The target was ATP synthase subunit delta from Allorhizobium ampelinum.

Target sequence: MPVADTSQPMSGQPVSAVAERYASSLFELAREAGSVDAVAGDLNRFQAMIDESVDLQRLVTSPAFTSEQQASAIAALCDKAEIGGLVGNFLKLVAANRRLFAVPGMIAAFRMIAARHRGELAADVTSAHALTPAQETELKEALKSATGKTVTMFVTVDPSLLGGLIVKIGSRQIDTSLRTKLSTLKLALKEVG

Starting minibinder sequence: HLSPEIRAKLEFAIAKVLTVIGVFQIIAEKSPDGEATPEDRRAFRTAMRGAMRLLMRVMREAQ

This is the structural model for those sequences.
């Protein structure tokens, strides 16, 4: 069993799963209201406030506050920061449910969901050798040029490829690896012989 | 005769060219007539020109 699971699992869902559920619900409401960009902006502003304030960090994480104290403080903060509407109501709901500690994860999940909705191209790249930052930029720009879409790349290293790249886009895959070329040659040699 | 560094650069440049070709084949296969649109062909030519420029640069370094 992983050491990371020393926490009692009976306390409910893992933090990341909770964050994804809340972010998905917020995204659906924002999409229906046509306000995804505005919601993202307000979430970014709230995250920045957390990053700048030790007192807000304590409010979000400390068990010394009641949910009523957290909700009241969040309401006042949203009014002062002019964070209203969906995000203001969302943060109050999260406070009432004692999930404020998961808000940074909720914001991250919301950003990912919004990017996918904008139709950005996700490319899963497997490389035999680590790519330099320059090579990552080169490949990203080539994919952008060839597809006409903004690209988000996810790079993994797998030395078993022996050389080259595998690029997965949606359900399609472009395999330029030496491993596959050698496998193809091996099959061709068996056919000849 | 090729240093490990130059060989790795060449391998990446070749893989990039092959990736651009593969993307274009995917796009062409989705077209109703099996023909890429003028926009898709223009995008392919632009991406290929960039990929080939890198490959030629690395080949000159290998000399």
């Amino acid at each position: 069993m992983p050491v990371a699971d020393t926490s009692q699992p009976m306390s409910g869902q893992p933090v990341s799963a909770v964050a994804e559920r809340y972010a998905s619900s917020l995204f659906e409401l924002a999409r229906e209201a046509g306000s995804v960009d505005a919601v993202a902006g307000d979430l970014n502003r709230f995250q920045a406030m957390i990053d700048e304030s030790v007192d807000l960090q304590r409010l979000v994480t400390s068990p010394a506050f009641t949910s009523e104290q957290q909700a009241s403080a969040i309401a006042a903060l949203c009014d002062k920061a002019e964070i209203g509407g969906l995000v203001g109501n969302f943060l109050k709901l999260v406070a009432a449910n004692r999930r404020l500690f998961a808000v940074p994860g909720m914001i991250a999940a919301f950003r990912m969901i919004a990017a996918r909705h904008r139709g950005e191209l996700a490319a899963d790249v497997t490389s035999a050798h680590a790519l330099t930052p320059a090579q990552e930029t080169e490949l990203k720009e080539a994919l952008k040029s060839a597809t006409g879409k903004t690209v988000t790349m996810f790079v993994t290293v797998d030395p078993s490829l022996l050389g080259g790249l595998i690029v997965k886009i949606g359900s399609r895959q472009i395999d330029t690896s030496l491993r596959t070329k050698l496998s193809t040659l091996k099959l061709a040699l068996k056919e000849v012989g | 005769h090729l240093s490990p560094e130059i060989r790795a650069k060449l391998e990446f440049a070749i893989a990039k060219v092959l990736t651009v070709i593969g993307v274009f084949q995917i796009i062409a296969e989705k077209s109703p007539d099996g023909e890429a649109t003028p926009e898709d062909r223009r995008a392919f030519r632009t991406a290929m020109r960039g990929a080939m420029r890198l490959l030629m640069r690395v080949m000159r370094e290998a000399q």

All structures and binding outcomes described here come from computation rather than experiment.

## Variant 1: Phe12Gln

Following Phe12Gln, predicted binding to the target was greatly reduced from that of the starting design. Phe12, on binder helix 1, had rested against target Leu131, Gln135 and Glu138, whereas the glutamine variant could not be placed reliably. The polar amide was presumably a poor substitute for a broad hydrophobic ring.

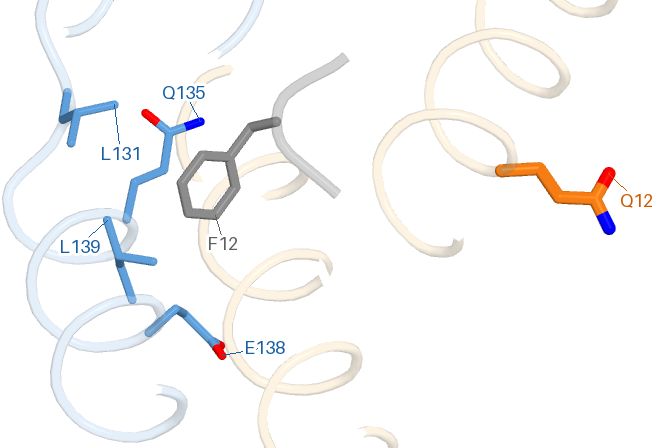
Phe12Gln overlaid on the earlier pose, with the old side chain in gray, the new one in orange, and target Leu131, Gln135, Glu138 and Leu139 in blue. Dashes in these pictures mark polar contacts in a single prediction; the text counts only contacts that most of the models share.

## Variant 2: Phe12Tyr

For the Phe12Tyr variant, the modelled interface was weaker than that of the starting design. Tyrosine preserved the ring and added only a hydroxyl, yet no dependable binding geometry emerged. The milder penalty than with glutamine suggested that the ring itself was useful.

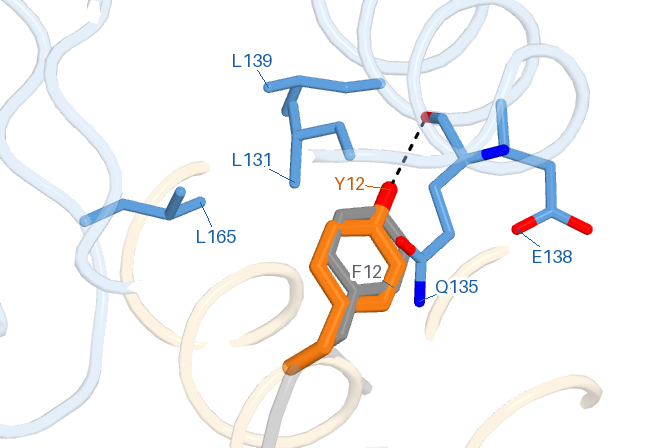
Phe12Tyr beside target Leu131, Gln135, Glu138 and Leu165.

## Variant 3: Ala47Ile

In terms of predicted binding, Ala47Ile was strongly detrimental. Ala47, on binder helix 2, had sat against target Ser145 and Ala146, and with isoleucine the arrangement of the complex became uncertain. A branched side chain probably needed more room than this close approach allowed.

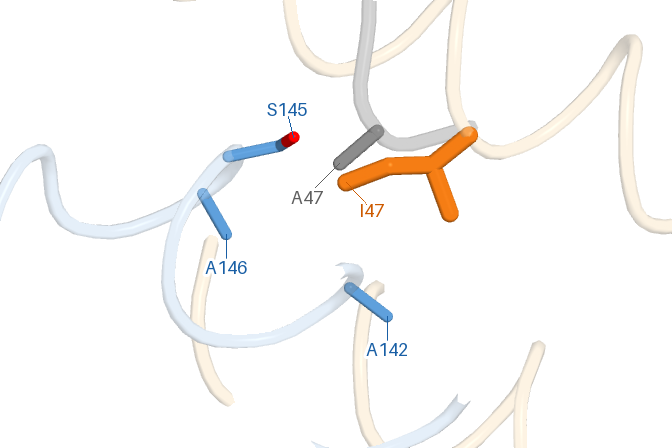
Ala47Ile beside target Ala142, Ser145 and Ala146.

## Variant 4: Glu11Asp

The Glu11Asp variant looked about equal to the starting design in the predictions and was not retained. On helix 1, Glu11 had contacted target Gly163 and hydrogen-bonded to the backbone of target Gly164. The shorter aspartate kept the hydrogen bond but exchanged the Gly163 contact for a salt bridge with target Lys181, changes that may have offset each other.

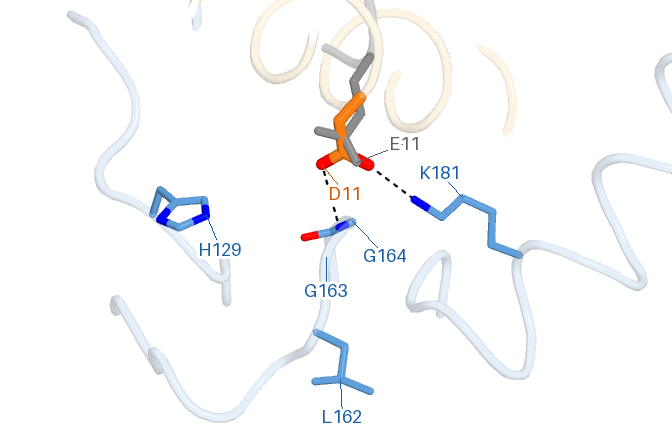
Glu11Asp near target Gly163, Gly164 and Lys181.

## Variant 5: Thr19Phe

Relative to the starting design, Thr19Phe was expected to bind far more weakly. Thr19, on helix 1, had met Val167 in a target strand, but the variant had no well-defined bound position. The ring was probably too large for the space that threonine occupied.

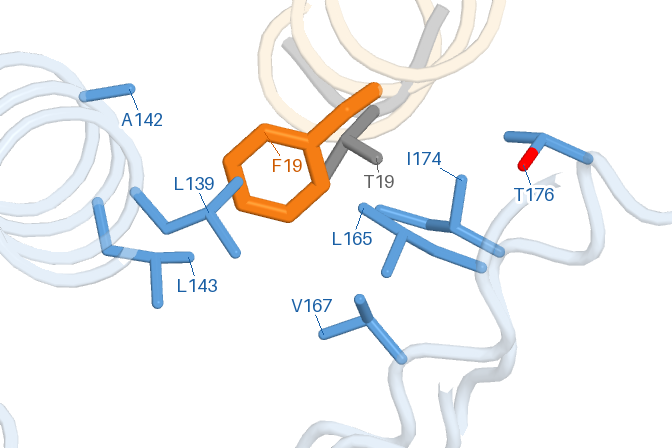
Thr19Phe among target Leu139, Leu143, Leu165 and Val167.

## Variant 6: Gly22Tyr

The computed affinity of Gly22Tyr fell far below that of the starting design. Gly22, on helix 1, had only grazed target Ile174, and the tyrosine complex could not be modelled with confidence. Having no side chain here may have let the helix lie close to the target.

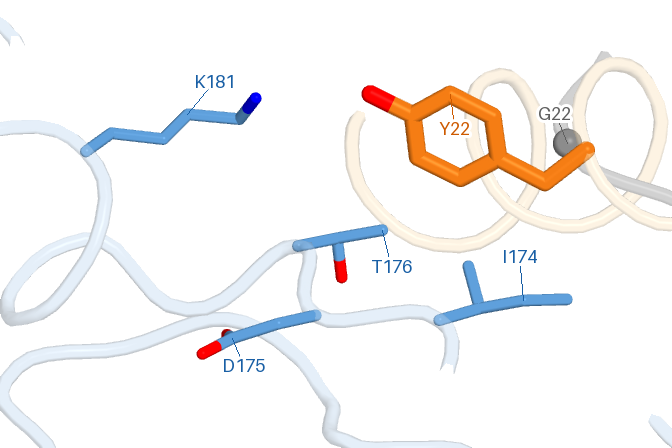
Gly22Tyr near target Ile174, Asp175, Thr176 and Lys181.

## Variant 7: Ala8Arg

Following Ala8Arg, predicted binding was enhanced, and this variant became the best design so far. Ala8, early in helix 1, had made no consistent contact, whereas arginine lay against His129 in a target loop. Its length apparently extended the interface to a residue that alanine could not reach.

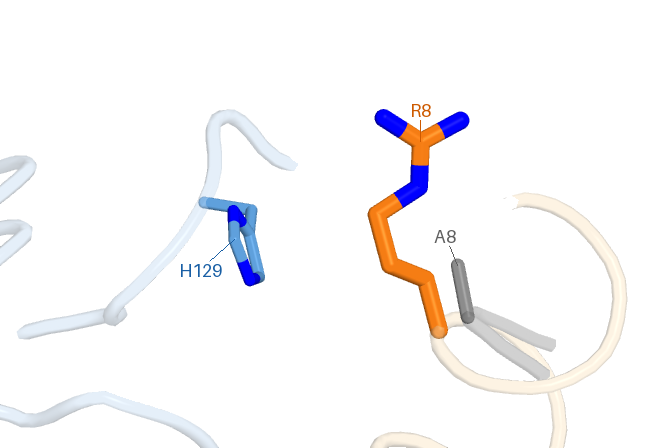
Ala8Arg beside target His129.

## Variant 8: Phe12Ser

For Phe12Ser, made on the Ala8Arg design, the modelled interface was much weaker. In that background, binder Phe12 had contacted target Leu131, Gln135, Glu138 and Leu139. Serine gave no reliable placement, consistent with a small polar group leaving this partly hydrophobic patch uncovered.

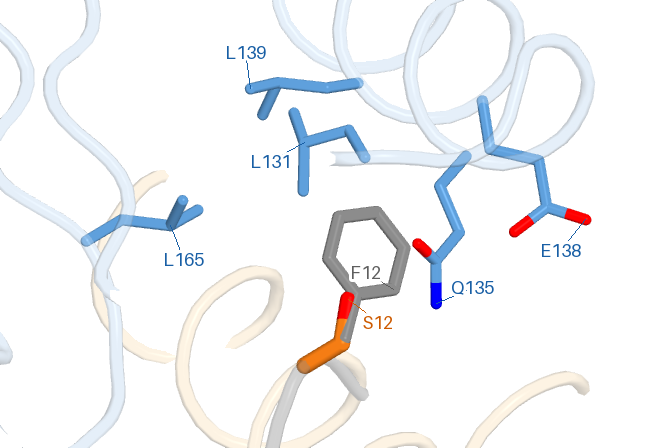
Phe12Ser overlaid on the earlier pose, with target Leu131, Gln135, Glu138 and Leu139.

## Variant 9: Val23His

As far as predicted binding was concerned, Val23His was highly detrimental. Val23, on helix 1, had nestled against target Ala146 and Ile174, while the variant's contacts could not be assigned with confidence. The larger, more polar imidazole was probably ill suited to these nonpolar neighbours.

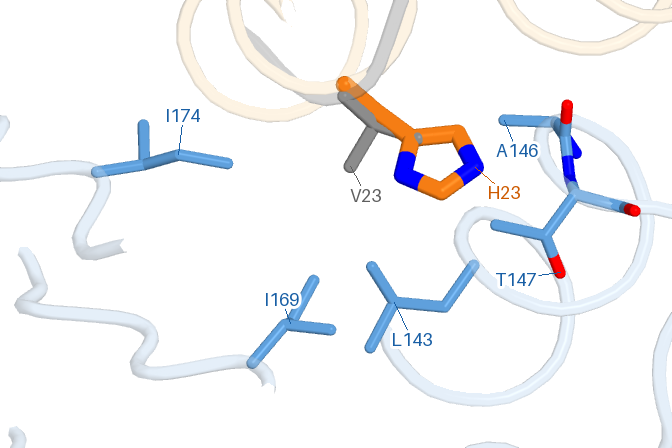
Val23His overlaid on the earlier pose, with target Leu143, Ala146, Ile169 and Ile174.

## Variant 10: Ala43Thr

In the predictions, Ala43Thr looked like a step backward from the Ala8Arg design. Ala43, on helix 2, had brushed target Ser145 and Ala146, and threonine made fuller contact with Ala146. The contacts therefore did not explain the decline.

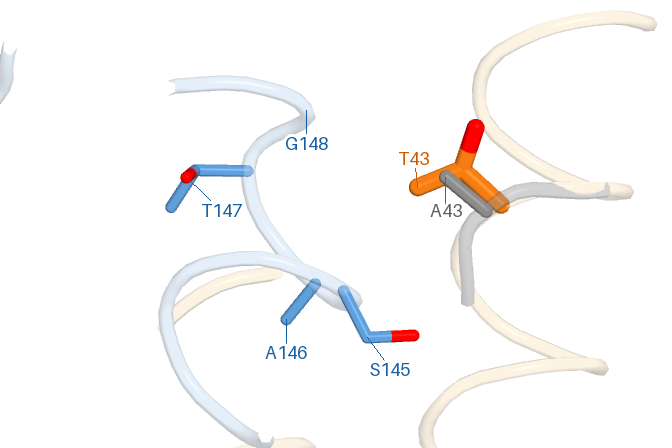
Ala43Thr near target Ser145, Ala146, Thr147 and Gly148.

## Variant 11: Phe12Tyr

Relative to the best design so far, which now carried Arg8, Phe12Tyr was again expected to bind less well. Tyrosine kept the contacts with target Leu131 and Gln135, reached target Leu165 and hydrogen-bonded to the Gln135 backbone, while binder Ala15 gained contact with target Gly164. However, the ring no longer met target Glu138 or Leu139. Accommodating the hydroxyl may have cost more in packing than the hydrogen bond returned.

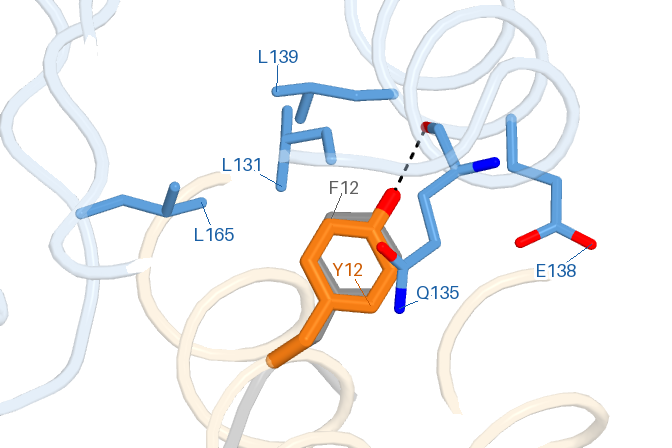
Phe12Tyr among target Leu131, Gln135, Glu138, Leu139 and Leu165.

## Variant 12: Thr19Phe

The computed affinity of Thr19Phe declined sharply relative to the Ala8Arg design. Threonine had again rested on target Val167, and phenylalanine again left the binding geometry unresolved. The same result in both backgrounds supported a size limit at this position.

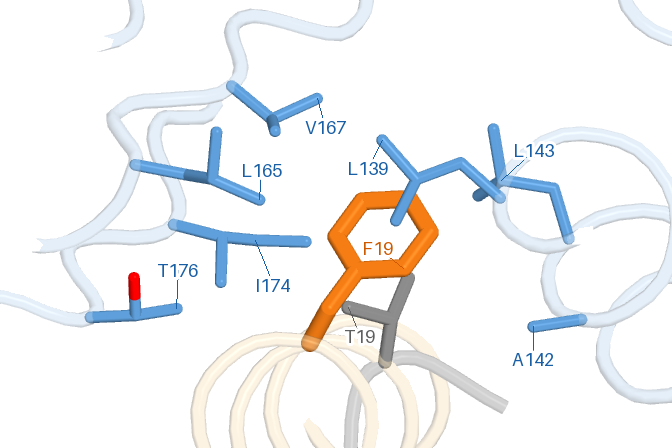
Thr19Phe among target Leu139, Leu143, Leu165 and Val167.

## Variant 13: Thr46Arg

Following Thr46Arg, predicted binding was essentially unaltered, and threonine was kept. Both side chains at this helix 2 position only skimmed target Ser145, so the added length and charge apparently found no useful partner.

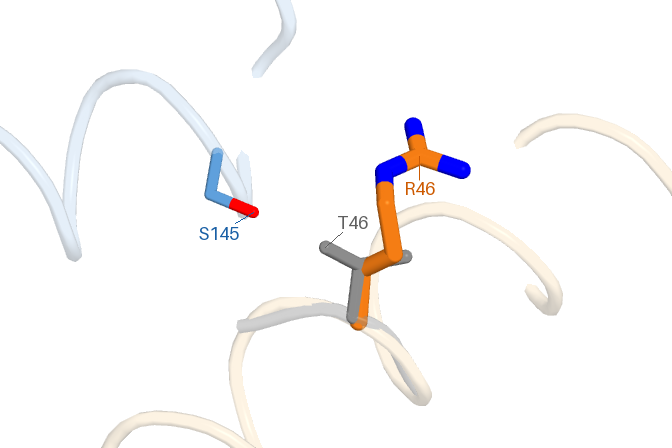
Thr46Arg near target Ser145.

## Variant 14: Lys16Phe

For the Lys16Phe variant, the modelled interface was weaker than that of the Ala8Arg design. Lys16, on helix 1, had lain against target Glu138 and Ala142. Phenylalanine kept both and added target Leu139, and binder Ala15 gained target Gly164, but binder Phe12 lost its contacts with Glu138 and Leu139. The new ring may have crowded Phe12, one helical turn away.

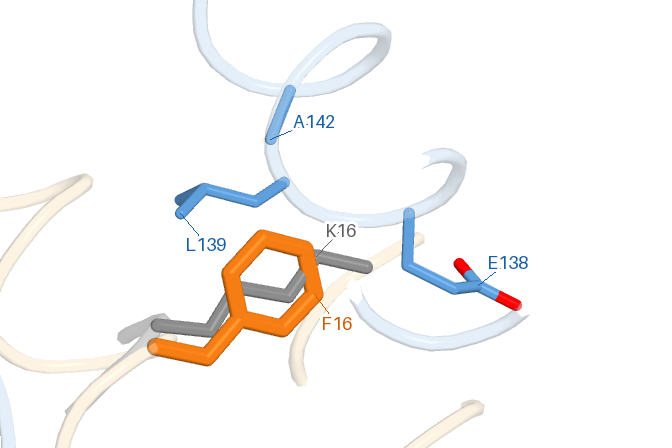
Lys16Phe beside target Glu138, Leu139 and Ala142.

## Variant 15: Ala47His

With respect to predicted binding, Ala47His was severely detrimental. In the best design so far, Ala47 had contacted target Ser145 and Ala146, with a backbone hydrogen bond to Ser145. Histidine, like isoleucine, yielded no trustworthy arrangement. Because the two differ so much chemically, bulk was the likeliest shared cause.

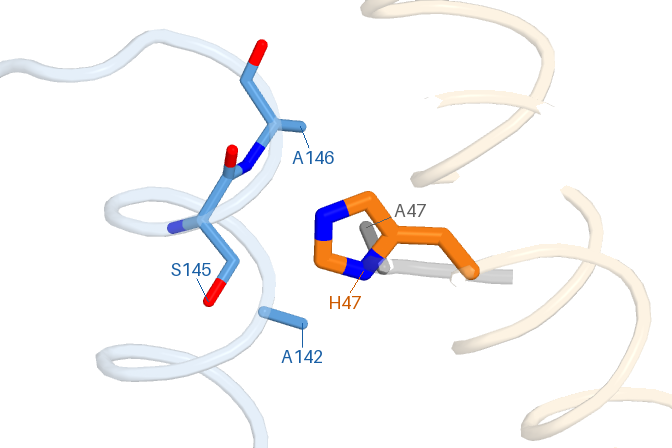
Ala47His beside target Ala142, Ser145 and Ala146.

## Variant 16: Ala43Asn

Ala43Asn looked like an improvement in the predictions and was carried forward with Ala8Arg. Asparagine settled against target Ala146, where alanine had made only glancing contact. Threonine had reached the same residue with the opposite outcome, so that contact alone did not account for the gain. Asparagine's lack of branching next to the backbone may have allowed an easier fit.

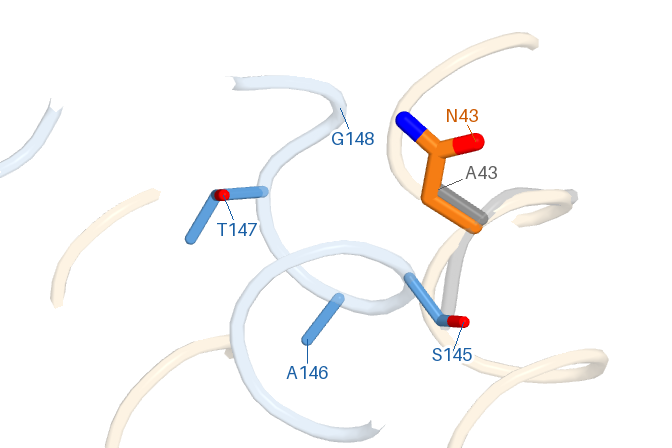
Ala43Asn near target Ser145, Ala146, Thr147 and Gly148.

## Variant 17: Lys16Leu

The computed affinity of Lys16Leu improved over that of the Ala8Arg/Ala43Asn design, and the edit was retained. In that design, Lys16 had contacted target Glu138 and Ala142 and formed a salt bridge with Glu138. Leucine kept both packing contacts and added target Leu139, while Arg57 on binder helix 2 took over the pairing with Glu138. Unlike phenylalanine, leucine cost binder Phe12 no contacts, suggesting that it supplied hydrophobic surface without crowding its neighbour.

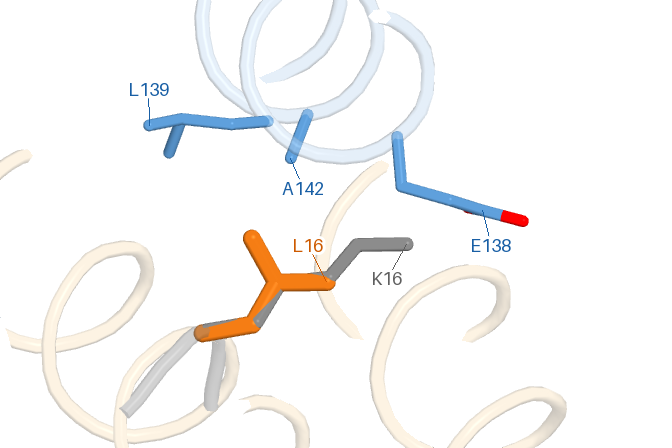
Lys16Leu beside target Glu138, Leu139 and Ala142.

## Final design

The best design overall was Ala8Arg/Lys16Leu/Ala43Asn. It was predicted to bind far better than the starting design, and its interface was modelled with confidence.

Final sequence: HLSPEIRRKLEFAIALVLTVIGVFQIIAEKSPDGEATPEDRRNFRTAMRGAMRLLMRVMREAQ

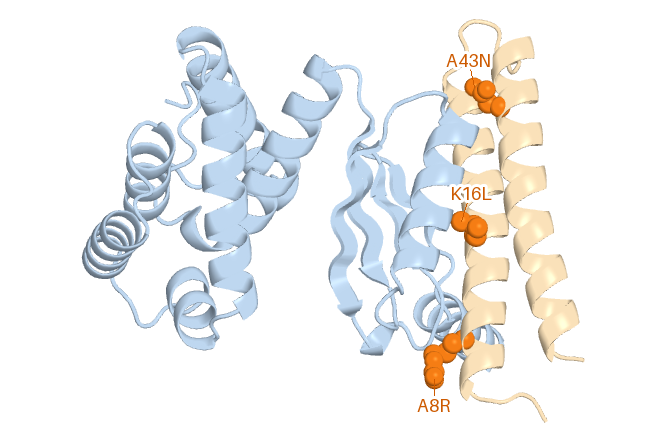
The final complex, with the target in pale blue, the binder in pale orange and the Ala8Arg/Lys16Leu/Ala43Asn side chains as orange spheres.

## What the predictions favored

The predictions favored a largely hydrophobic face on binder helix 1. Phe12 covered target Leu131, Gln135, Glu138 and Leu165, and was preferred to tyrosine and especially to glutamine or serine. Binder position 16 did best with a medium-sized aliphatic residue, leucine, against target Glu138, Leu139 and Ala142. Compact side chains suited binder Thr19, against target Val167, and binder Val23, against target Ala146 and Ile174. Binder Ala15, Leu18, Ile26 and Ile27 completed this face but were not varied.

Long, charged residues flanked it, with binder Arg8 reaching target His129 and binder Glu29 pairing with target Arg172. On helix 2, the predictions favored a small residue, alanine, at position 47 and asparagine at position 43, both against target Ala146. Binder Leu54 and Arg57 engaged target Glu138.

The edits to avoid, according to the predictions, were bulky replacements at binder positions 19, 22, 23 and 47, polar groups at 12, phenylalanine at 16 and threonine at 43. The replacements tried at binder positions 11 and 46 made little difference.